# Fitting a nanobody to the ChpT helical surface

The surface this nanobody covers is largely helical, with a small hydrophobic patch, several acidic and polar side chains around it, and a loop at its edge. It belongs to a histidine phosphotransferase ChpT C-terminal domain-containing protein from Paracoccaceae, and the sequence shown may be one domain of that protein.

Target sequence: MYQDRQDLTALIGSRICHDLISPLGAISNGLELLVMSGLAQTPEMDLIAQSIENANSKIRFFRVAYGKASKGATLARGEIASILDDYFRGARLSVVWHPMHELQRREVKLAFLAIQCLESSLP

Starting nanobody: QVQLQESGGGLVQAGGSLRLSCAKSGRTFTLFVVGWFRQAPGKEREFVAAIKLRNGRTNYADSVKGRFTILRDKGMNTAYLQMNSLEPEDTAVYYCAAALTSDLAESRFIFWGQGTQVTVSS

Backbone model:
Amino acid sequence: MYQDRQDLTALIGSRICHDLISPLGAISNGLELLVMSGLAQTPEMDLIAQSIENANSKIRFFRVAYGKASKGATLARGEIASILDDYFRGARLSVVWHPMHELQRREVKLAFLAIQCLESSLP
Amino acid sequence: QVQLQESGGGLVQAGGSLRLSCAKSGRTFTLFVVGWFRQAPGKEREFVAAIKLRNGRTNYADSVKGRFTILRDKGMNTAYLQMNSLEPEDTAVYYCAAALTSDLAESRFIFWGQGTQVTVSS
């Protein structure tokens, strides 16, 4: 049934995003411990920190776009805008989020999926 | 190493305003969040405000929303906390802190200033 496939897809998306958060968190913790132990700042360490943050930004977006949108769950405008700003940082596409109020998570999910469709259609 | 130095604290009457500054110096990692925490005598340190340096988005504790504004400087070397409509319960040592991630959890803030005292009298 279509509903079973859509539920399975959202469950898989939620599971993948959830299972990636912990390893990225562990890498962030390791980097933080190295910095706190007095390791000298290097361009390589900055690249690692930026790469971790870029990955986290993608996961935050993917959790909304592909994860489960529980009935009644909402997202505040500030969080939506932050996710979009981070995800599209440095991208050729820019996105401006106009709604001023919180929205239901399923509504935000549909918007994020639509944005991705537009992104994949551009050069 | 990153060093943070707060300034702008002092004594102010209730209803008054102060602006705290946080200067970043030293060899730096890319910082993703700068924030302000405060600790009143006998209380645990609490989150006040933060700004994400990549996108400029801000977060505030409910107790300060509408009264405090966090700002970043154009060069990303300074953060400010504009505090308006100050109340005696805002009296605390205010700490500037910074993080290598966009996560706002206090444990992620690994760079800390020495703190600046803000005292609000009746």

All structures and binding outcomes here are computed by a model, not measured. Residues are numbered sequentially along each chain, not by an antibody scheme. Each round alters the running best, initially the starting nanobody, whose three binding loops are called CDR1, CDR2 and CDR3.

## Contacts across the binding loops

Round 1. Phe29 in CDR1 rests against the target's Val35 and Met45. What does Phe29Trp do?

Result: The change is expected to reduce affinity sharply and is dropped. No reliable binding arrangement emerges, perhaps because tryptophan's double ring is too bulky here.

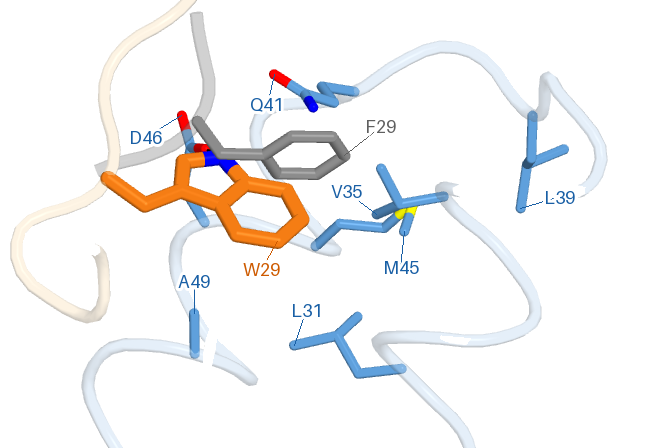
Phe29Trp near target Val35, Met45 and Asp46, with the old side chain in gray, the new one in orange and target residues in blue. Only one of the repeated predictions is pictured each time, with dashes for its possible hydrogen bonds; some don't hold up in repeat predictions, and the text doesn't count them.

Round 2. Arg54 in CDR2 hydrogen-bonds to target Asn54 and lies against the similarly charged Arg89. Arg108 in CDR3 makes a hydrogen bond to target Asn29 and a salt bridge to Glu32. How do Arg54Tyr and Arg108Tyr fare together?

Result: This variant is expected to be a much weaker binder, so the start stands. Its placement is uncertain. Tyrosine cannot form the salt bridge, but either change could be responsible.

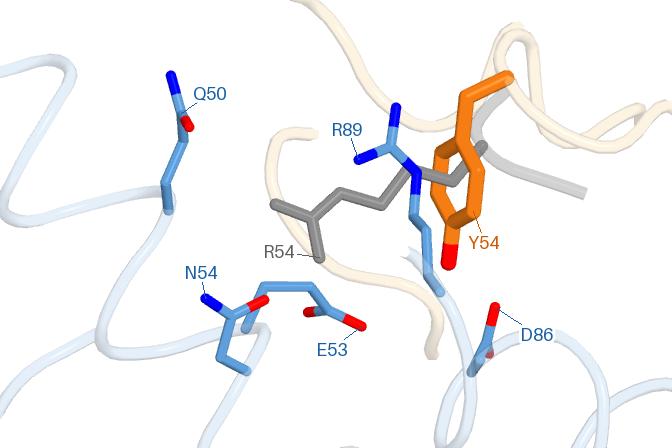
Arg54Tyr, overlaid on the earlier pose, near target Asn54 and Arg89.

Round 3. Ile110 in CDR3 nestles against the target's Glu32, Val35 and Met36. What follows from Ile110Asp?

Result: Aspartate is expected to reduce affinity greatly and is not kept. No dependable complex is predicted. A negative charge probably suits neither the two hydrophobic neighbors nor the acidic Glu32.

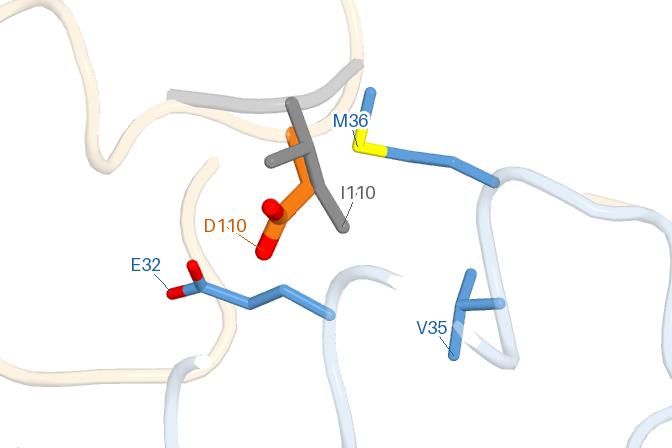
Ile110Asp, overlaid on the earlier pose, beside target Glu32, Val35 and Met36.

Round 4. Binder Arg54 meets target Asn54 and Arg89, while binder Ile110 covers Glu32, Val35 and Met36. What happens with Arg54Ser plus Ile110Tyr?

Result: A far weaker binder is expected, with no settled position on the target, and both changes are discarded. One side chain shrinks as the other grows, and this round cannot separate their effects.

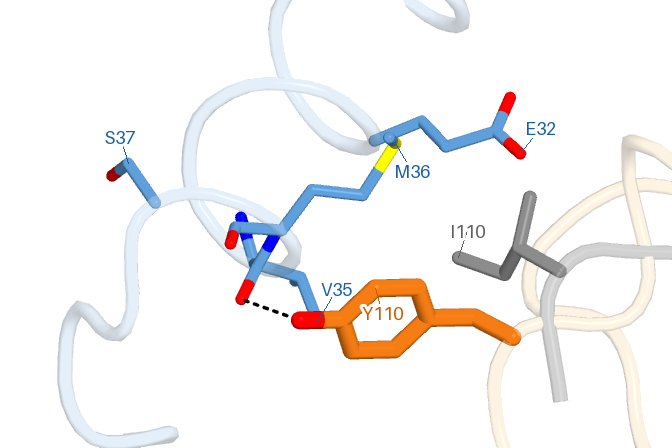
Ile110Tyr beside target Glu32, Val35 and Met36.

Round 5. Ser102 in CDR3 hydrogen-bonds to target Glu53 through both backbone and side chain. What if Ser102Asp accompanies Phe29Trp, which replaces the ring lying on target Val35 and Met45?

Result: The pair is expected to reduce affinity severely and is set aside. The model cannot place it with confidence. Aspartate might repel Glu53, but Phe29Trp already causes a large loss alone.

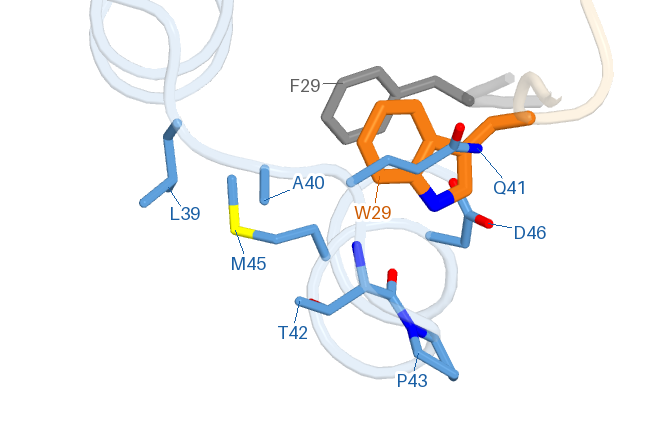
Phe29Trp, superimposed on the earlier pose, near target Gln41, Met45 and Asp46.

Round 6. Phe111 in CDR3 leans on target Val35, and binder Arg54 contacts Asn54 and Arg89. How does Arg54Gln with Phe111Leu compare?

Result: The design is expected to be a much weaker binder than the start, which remains the running best. Without a trustworthy structure, contacts cannot say whether the lost charge or the lost ring matters more.

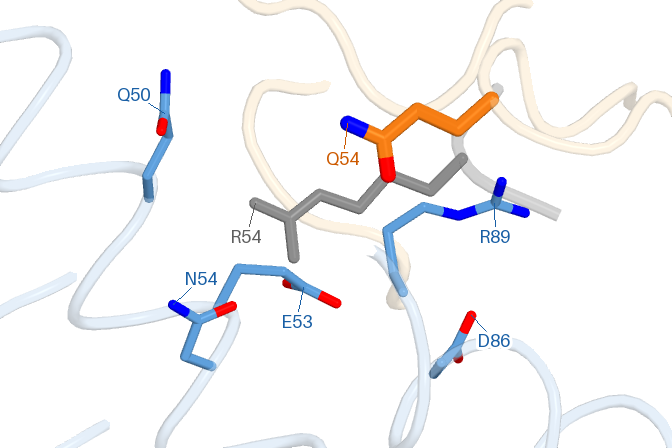
Arg54Gln near target Asn54, Asp86 and Arg89.

## Along the target's helices

Round 7. Binder Ile110 touches target Glu32, Val35 and Met36. What does Ile110Tyr do by itself?

Result: It is expected to reduce affinity steeply, yields no clear binding mode, and is dropped. The broad ring probably fits poorly against this helix. This change could account for round 4, leaving the effect of Arg54Ser unknown.

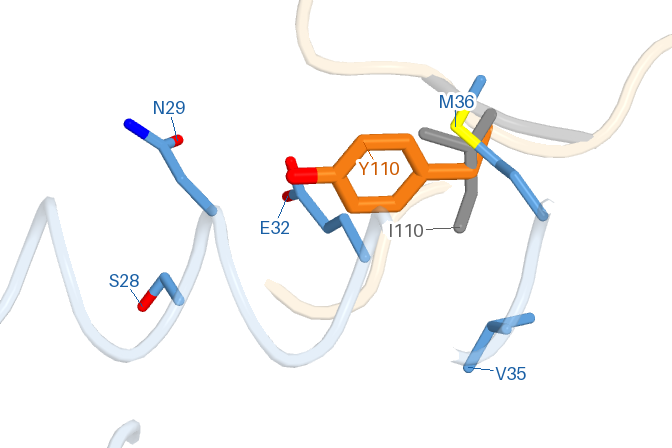
Ile110Tyr, laid onto the earlier pose, with target Glu32, Val35 and Met36.

Round 8. Phe32 in CDR1 lies across the target's Ala49, Gln50 and Glu53. What is the effect of Phe32Val?

Result: The valine variant is expected to be a far weaker binder and is not retained. Its contacts are unresolved, but a short, branched side chain plausibly cannot cover the surface that the ring spans.

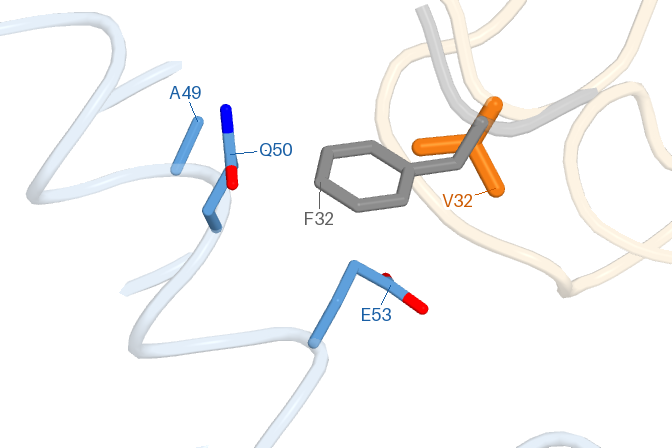
Phe32Val opposite target Ala49, Gln50 and Glu53.

Round 9. Ile110Val removes one carbon from the binder side chain that meets target Glu32, Val35 and Met36. How does the design respond?

Result: This small change is expected to reduce affinity greatly, so isoleucine stays. No convincing complex appears. Hydrophobic character alone seems insufficient, and isoleucine's extra reach may matter.

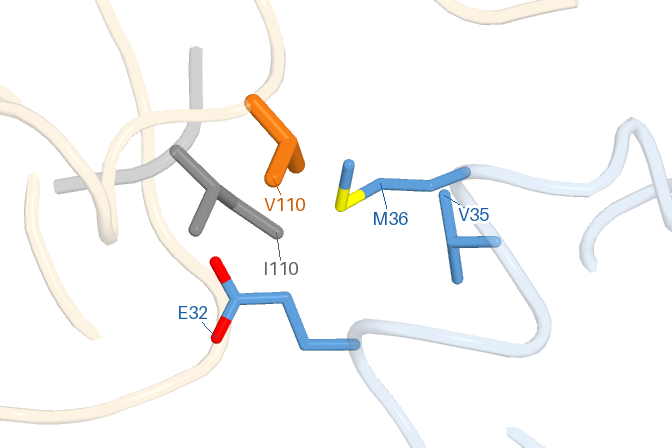
Ile110Val next to target Glu32, Val35 and Met36.

Round 10. Ile110Trp replaces the same isoleucine, on target Glu32, Val35 and Met36, with a double ring. What is predicted?

Result: A much weaker binder is expected, again without a reliable placement, and the start stands. With smaller, larger and charged replacements all faring poorly, the site appears to select for isoleucine's shape.

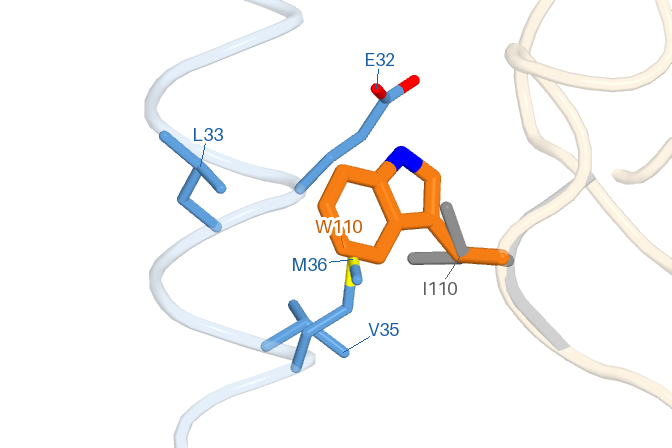
Ile110Trp, overlaid on the earlier pose, with target Glu32, Leu33, Val35 and Met36.

Round 11. Binder Arg108 hydrogen-bonds to target Asn29 and pairs with the charge of Glu32. What comes of Arg108Gly?

Result: Glycine is expected to reduce affinity sharply and is rejected. The bound arrangement is uncertain. Removing the side chain presumably costs both interactions and may also loosen CDR3.

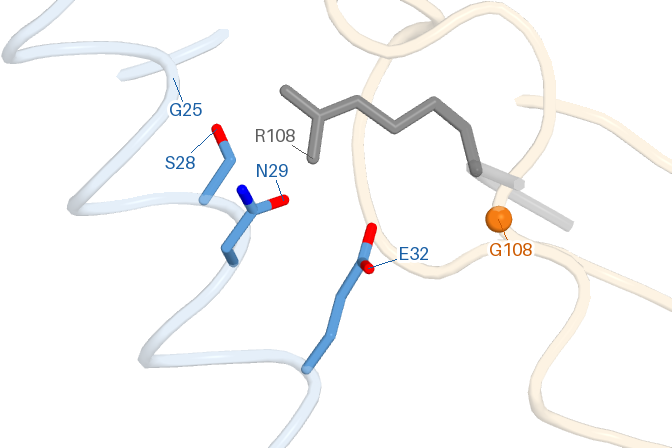
Arg108Gly near target Ser28, Asn29 and Glu32.

## The target's loop and its neighboring helices

Round 12. Binder Phe29 sits on target Val35 and Met45. What does Phe29Leu do?

Result: The change is expected to enhance affinity, and this design becomes the running best. Leu29 fits against target Gln41, Met45 and Asp46. New hydrogen bonds join the backbone of binder Val2 to Gln41 and binder Thr30 to Asp46. Meanwhile, binder Lys52 loses its hydrogen bond to target Ser82, and binder Leu100 leaves Val35. A smaller hydrophobic residue may let CDR1 settle closer to the target, which would also explain the loss with tryptophan.

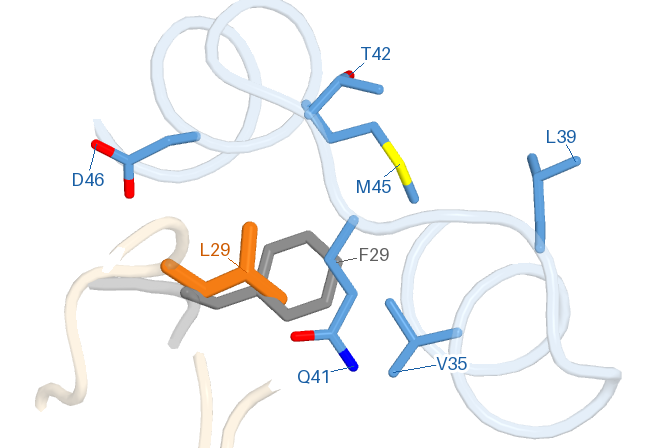
Phe29Leu among target Val35, Gln41, Met45 and Asp46.

Round 13. In the Leu29 design, Arg108 hydrogen-bonds to target Asn29 and both presses against Glu32 and forms a salt bridge with it. How does Arg108Lys fare?

Result: The lysine variant is expected to be a stronger binder and takes over as the running best. Lys108 keeps the hydrogen bond and salt bridge, without the additional packing. Together with the glycine result, this suggests that a positive charge on a long side chain is what counts. The contacts do not explain lysine's advantage over arginine.

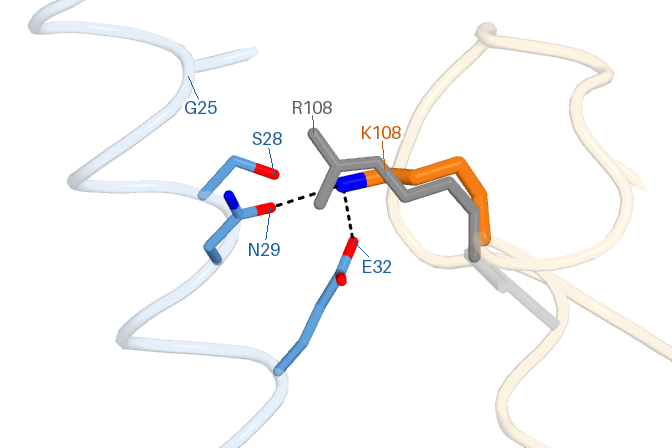
Arg108Lys facing target Asn29 and Glu32.

Round 14. Binder Phe32 covers target Ala49, Gln50 and Glu53, and binder Ile110 meets Glu32, Val35 and Met36. What do Phe32Leu and Ile110Met do together?

Result: They are expected to reduce affinity heavily, and neither is carried forward. No firm structure is predicted. Both positions are sensitive in earlier rounds, so the loss cannot be assigned to either one.

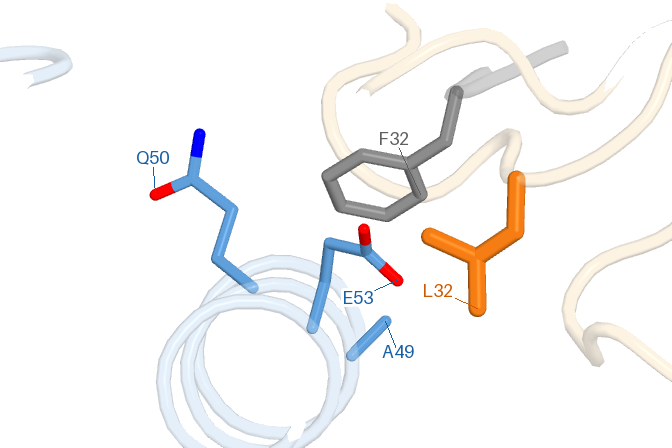
Phe32Leu beside target Ala49, Gln50 and Glu53.

Round 15. Phe32Tyr adds a hydroxyl to the binder ring on target Ala49, Gln50 and Glu53. Val33Gly removes the adjacent binder side chain, which has no consistent target contact. What is their joint effect?

Result: The pair is expected to enhance affinity and joins Leu29 and Lys108 in the running best. Tyr32 rests on Ala49 and Glu53, while Gly33 likewise makes no lasting contact. Binder Asn55 now lies against target Asp86, and binder Leu100 against Leu31. One close pairing of positive charges disappears (binder Arg57 with target Arg77) and another appears (binder Lys52 with target Arg60). Keeping the ring while freeing the backbone may help the loops adjust, but neither change can be credited alone.

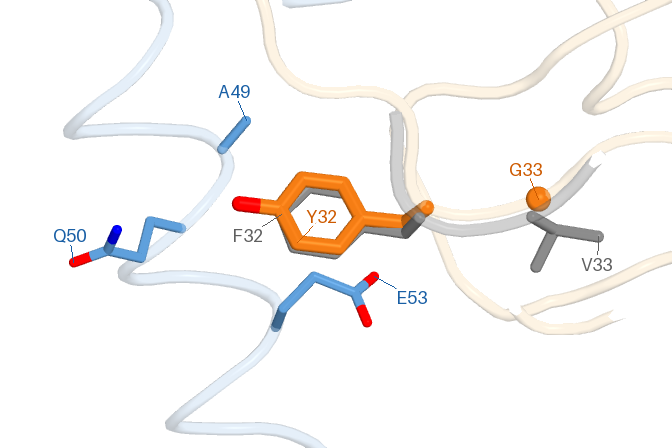
Phe32Tyr and Val33Gly with target Ala49, Gln50 and Glu53.

## Around the target's Glu53

Round 16. In the running best, Thr101 of CDR3 hydrogen-bonds to target Glu53. What happens with Thr101His?

Result: This design is expected to be a far weaker binder, so threonine stays. His101 instead hydrogen-bonds to target Ser28 and Glu32 and rests against Ser28. Binder Arg54 also loses its backbone hydrogen bond to target Arg89. The new bonds apparently do not compensate for those given up.

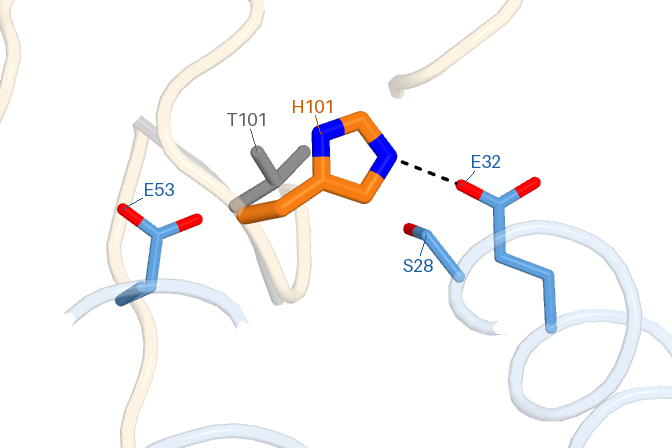
Thr101His with target Ser28, Glu32 and Glu53.

Round 17. Thr101Leu puts a hydrocarbon side chain in place of the same binder threonine, bonded to target Glu53. How does it compare?

Result: Leucine is expected to reduce affinity greatly and is dropped. The complex is poorly defined, but leucine's side chain cannot hydrogen-bond. Both replacements point to a need for a small polar partner for Glu53.

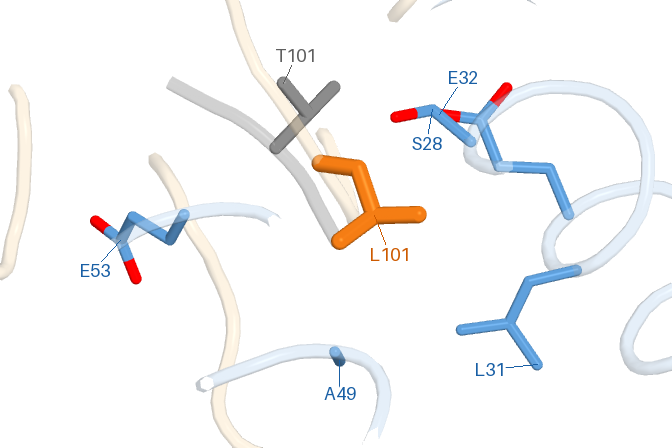
Thr101Leu near target Ser28, Leu31, Glu32 and Glu53.

Round 18. Thr28 in CDR1 lies along target Gln41, Thr42 and Pro43, while binder Ser102 hydrogen-bonds to Glu53. What do Thr28Pro and Ser102Asp bring?

Result: A much weaker binder is expected, with no credible placement, and the running best is unchanged. Proline may constrain CDR1, or aspartate may repel Glu53, but neither is tested alone.

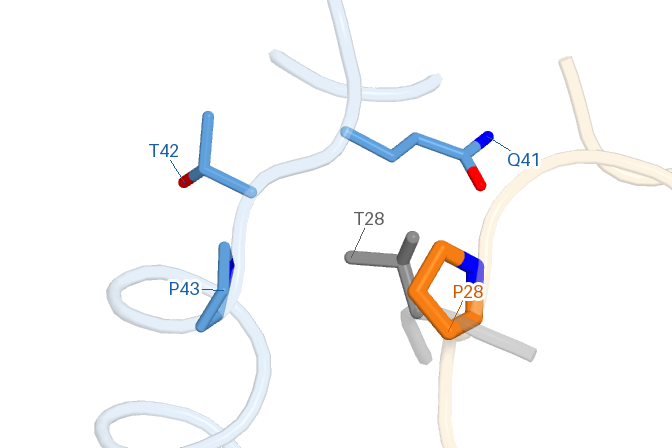
Thr28Pro, superimposed on the earlier pose, beside target Gln41, Thr42 and Pro43.

## The whole interface

The overall best design comes from round 15 and carries Phe29Leu, Phe32Tyr, Val33Gly and Arg108Lys. It is expected to be a much stronger binder than the start, although its interface is predicted with only moderate confidence.

Final nanobody: QVQLQESGGGLVQAGGSLRLSCAKSGRTLTLYGVGWFRQAPGKEREFVAAIKLRNGRTNYADSVKGRFTILRDKGMNTAYLQMNSLEPEDTAVYYCAAALTSDLAESKFIFWGQGTQVTVSS

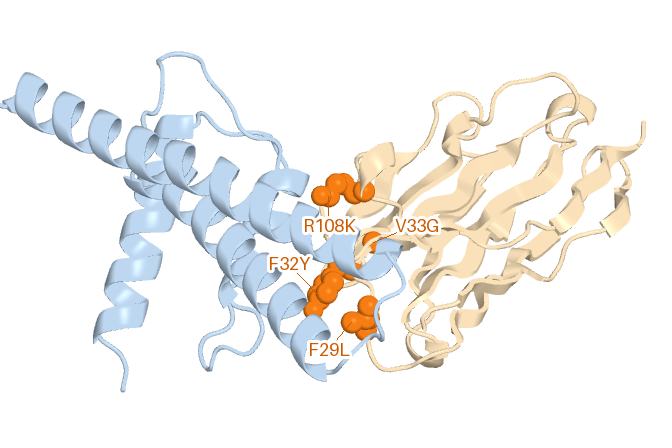
The final complex, with the target in pale blue, the binder in pale orange and side chains that differ from the start as orange spheres.

At the target's hydrophobic patch around Val35 and Met36, the predictions favor a close match in shape. Binder position 110 prefers isoleucine over aspartate, valine, tyrosine or tryptophan, with Phe111 beside it on Val35. Position 29 prefers leucine to an aromatic ring, and in the final model it touches target Val35, Gln41, Met45 and Asp46. Position 32 favors a ring over target Ala49 and Glu53, best as tyrosine accompanied by Gly33.

At the target's acidic residues, the predictions favor complementary polar partners: binder Lys108 for Glu32, Thr101 and Ser102 for Glu53, and Thr30 for Asp46. CDR2 adds hydrogen bonds through Arg54 and Asn55, though no round isolates their value, or that of Thr30, Ser102 or Phe111.

The predictions argue against extra bulk at binder position 29, a short side chain at 32, replacing Ile110, stripping the side chain from 108, and trading Thr101's bond to target Glu53 for a larger residue.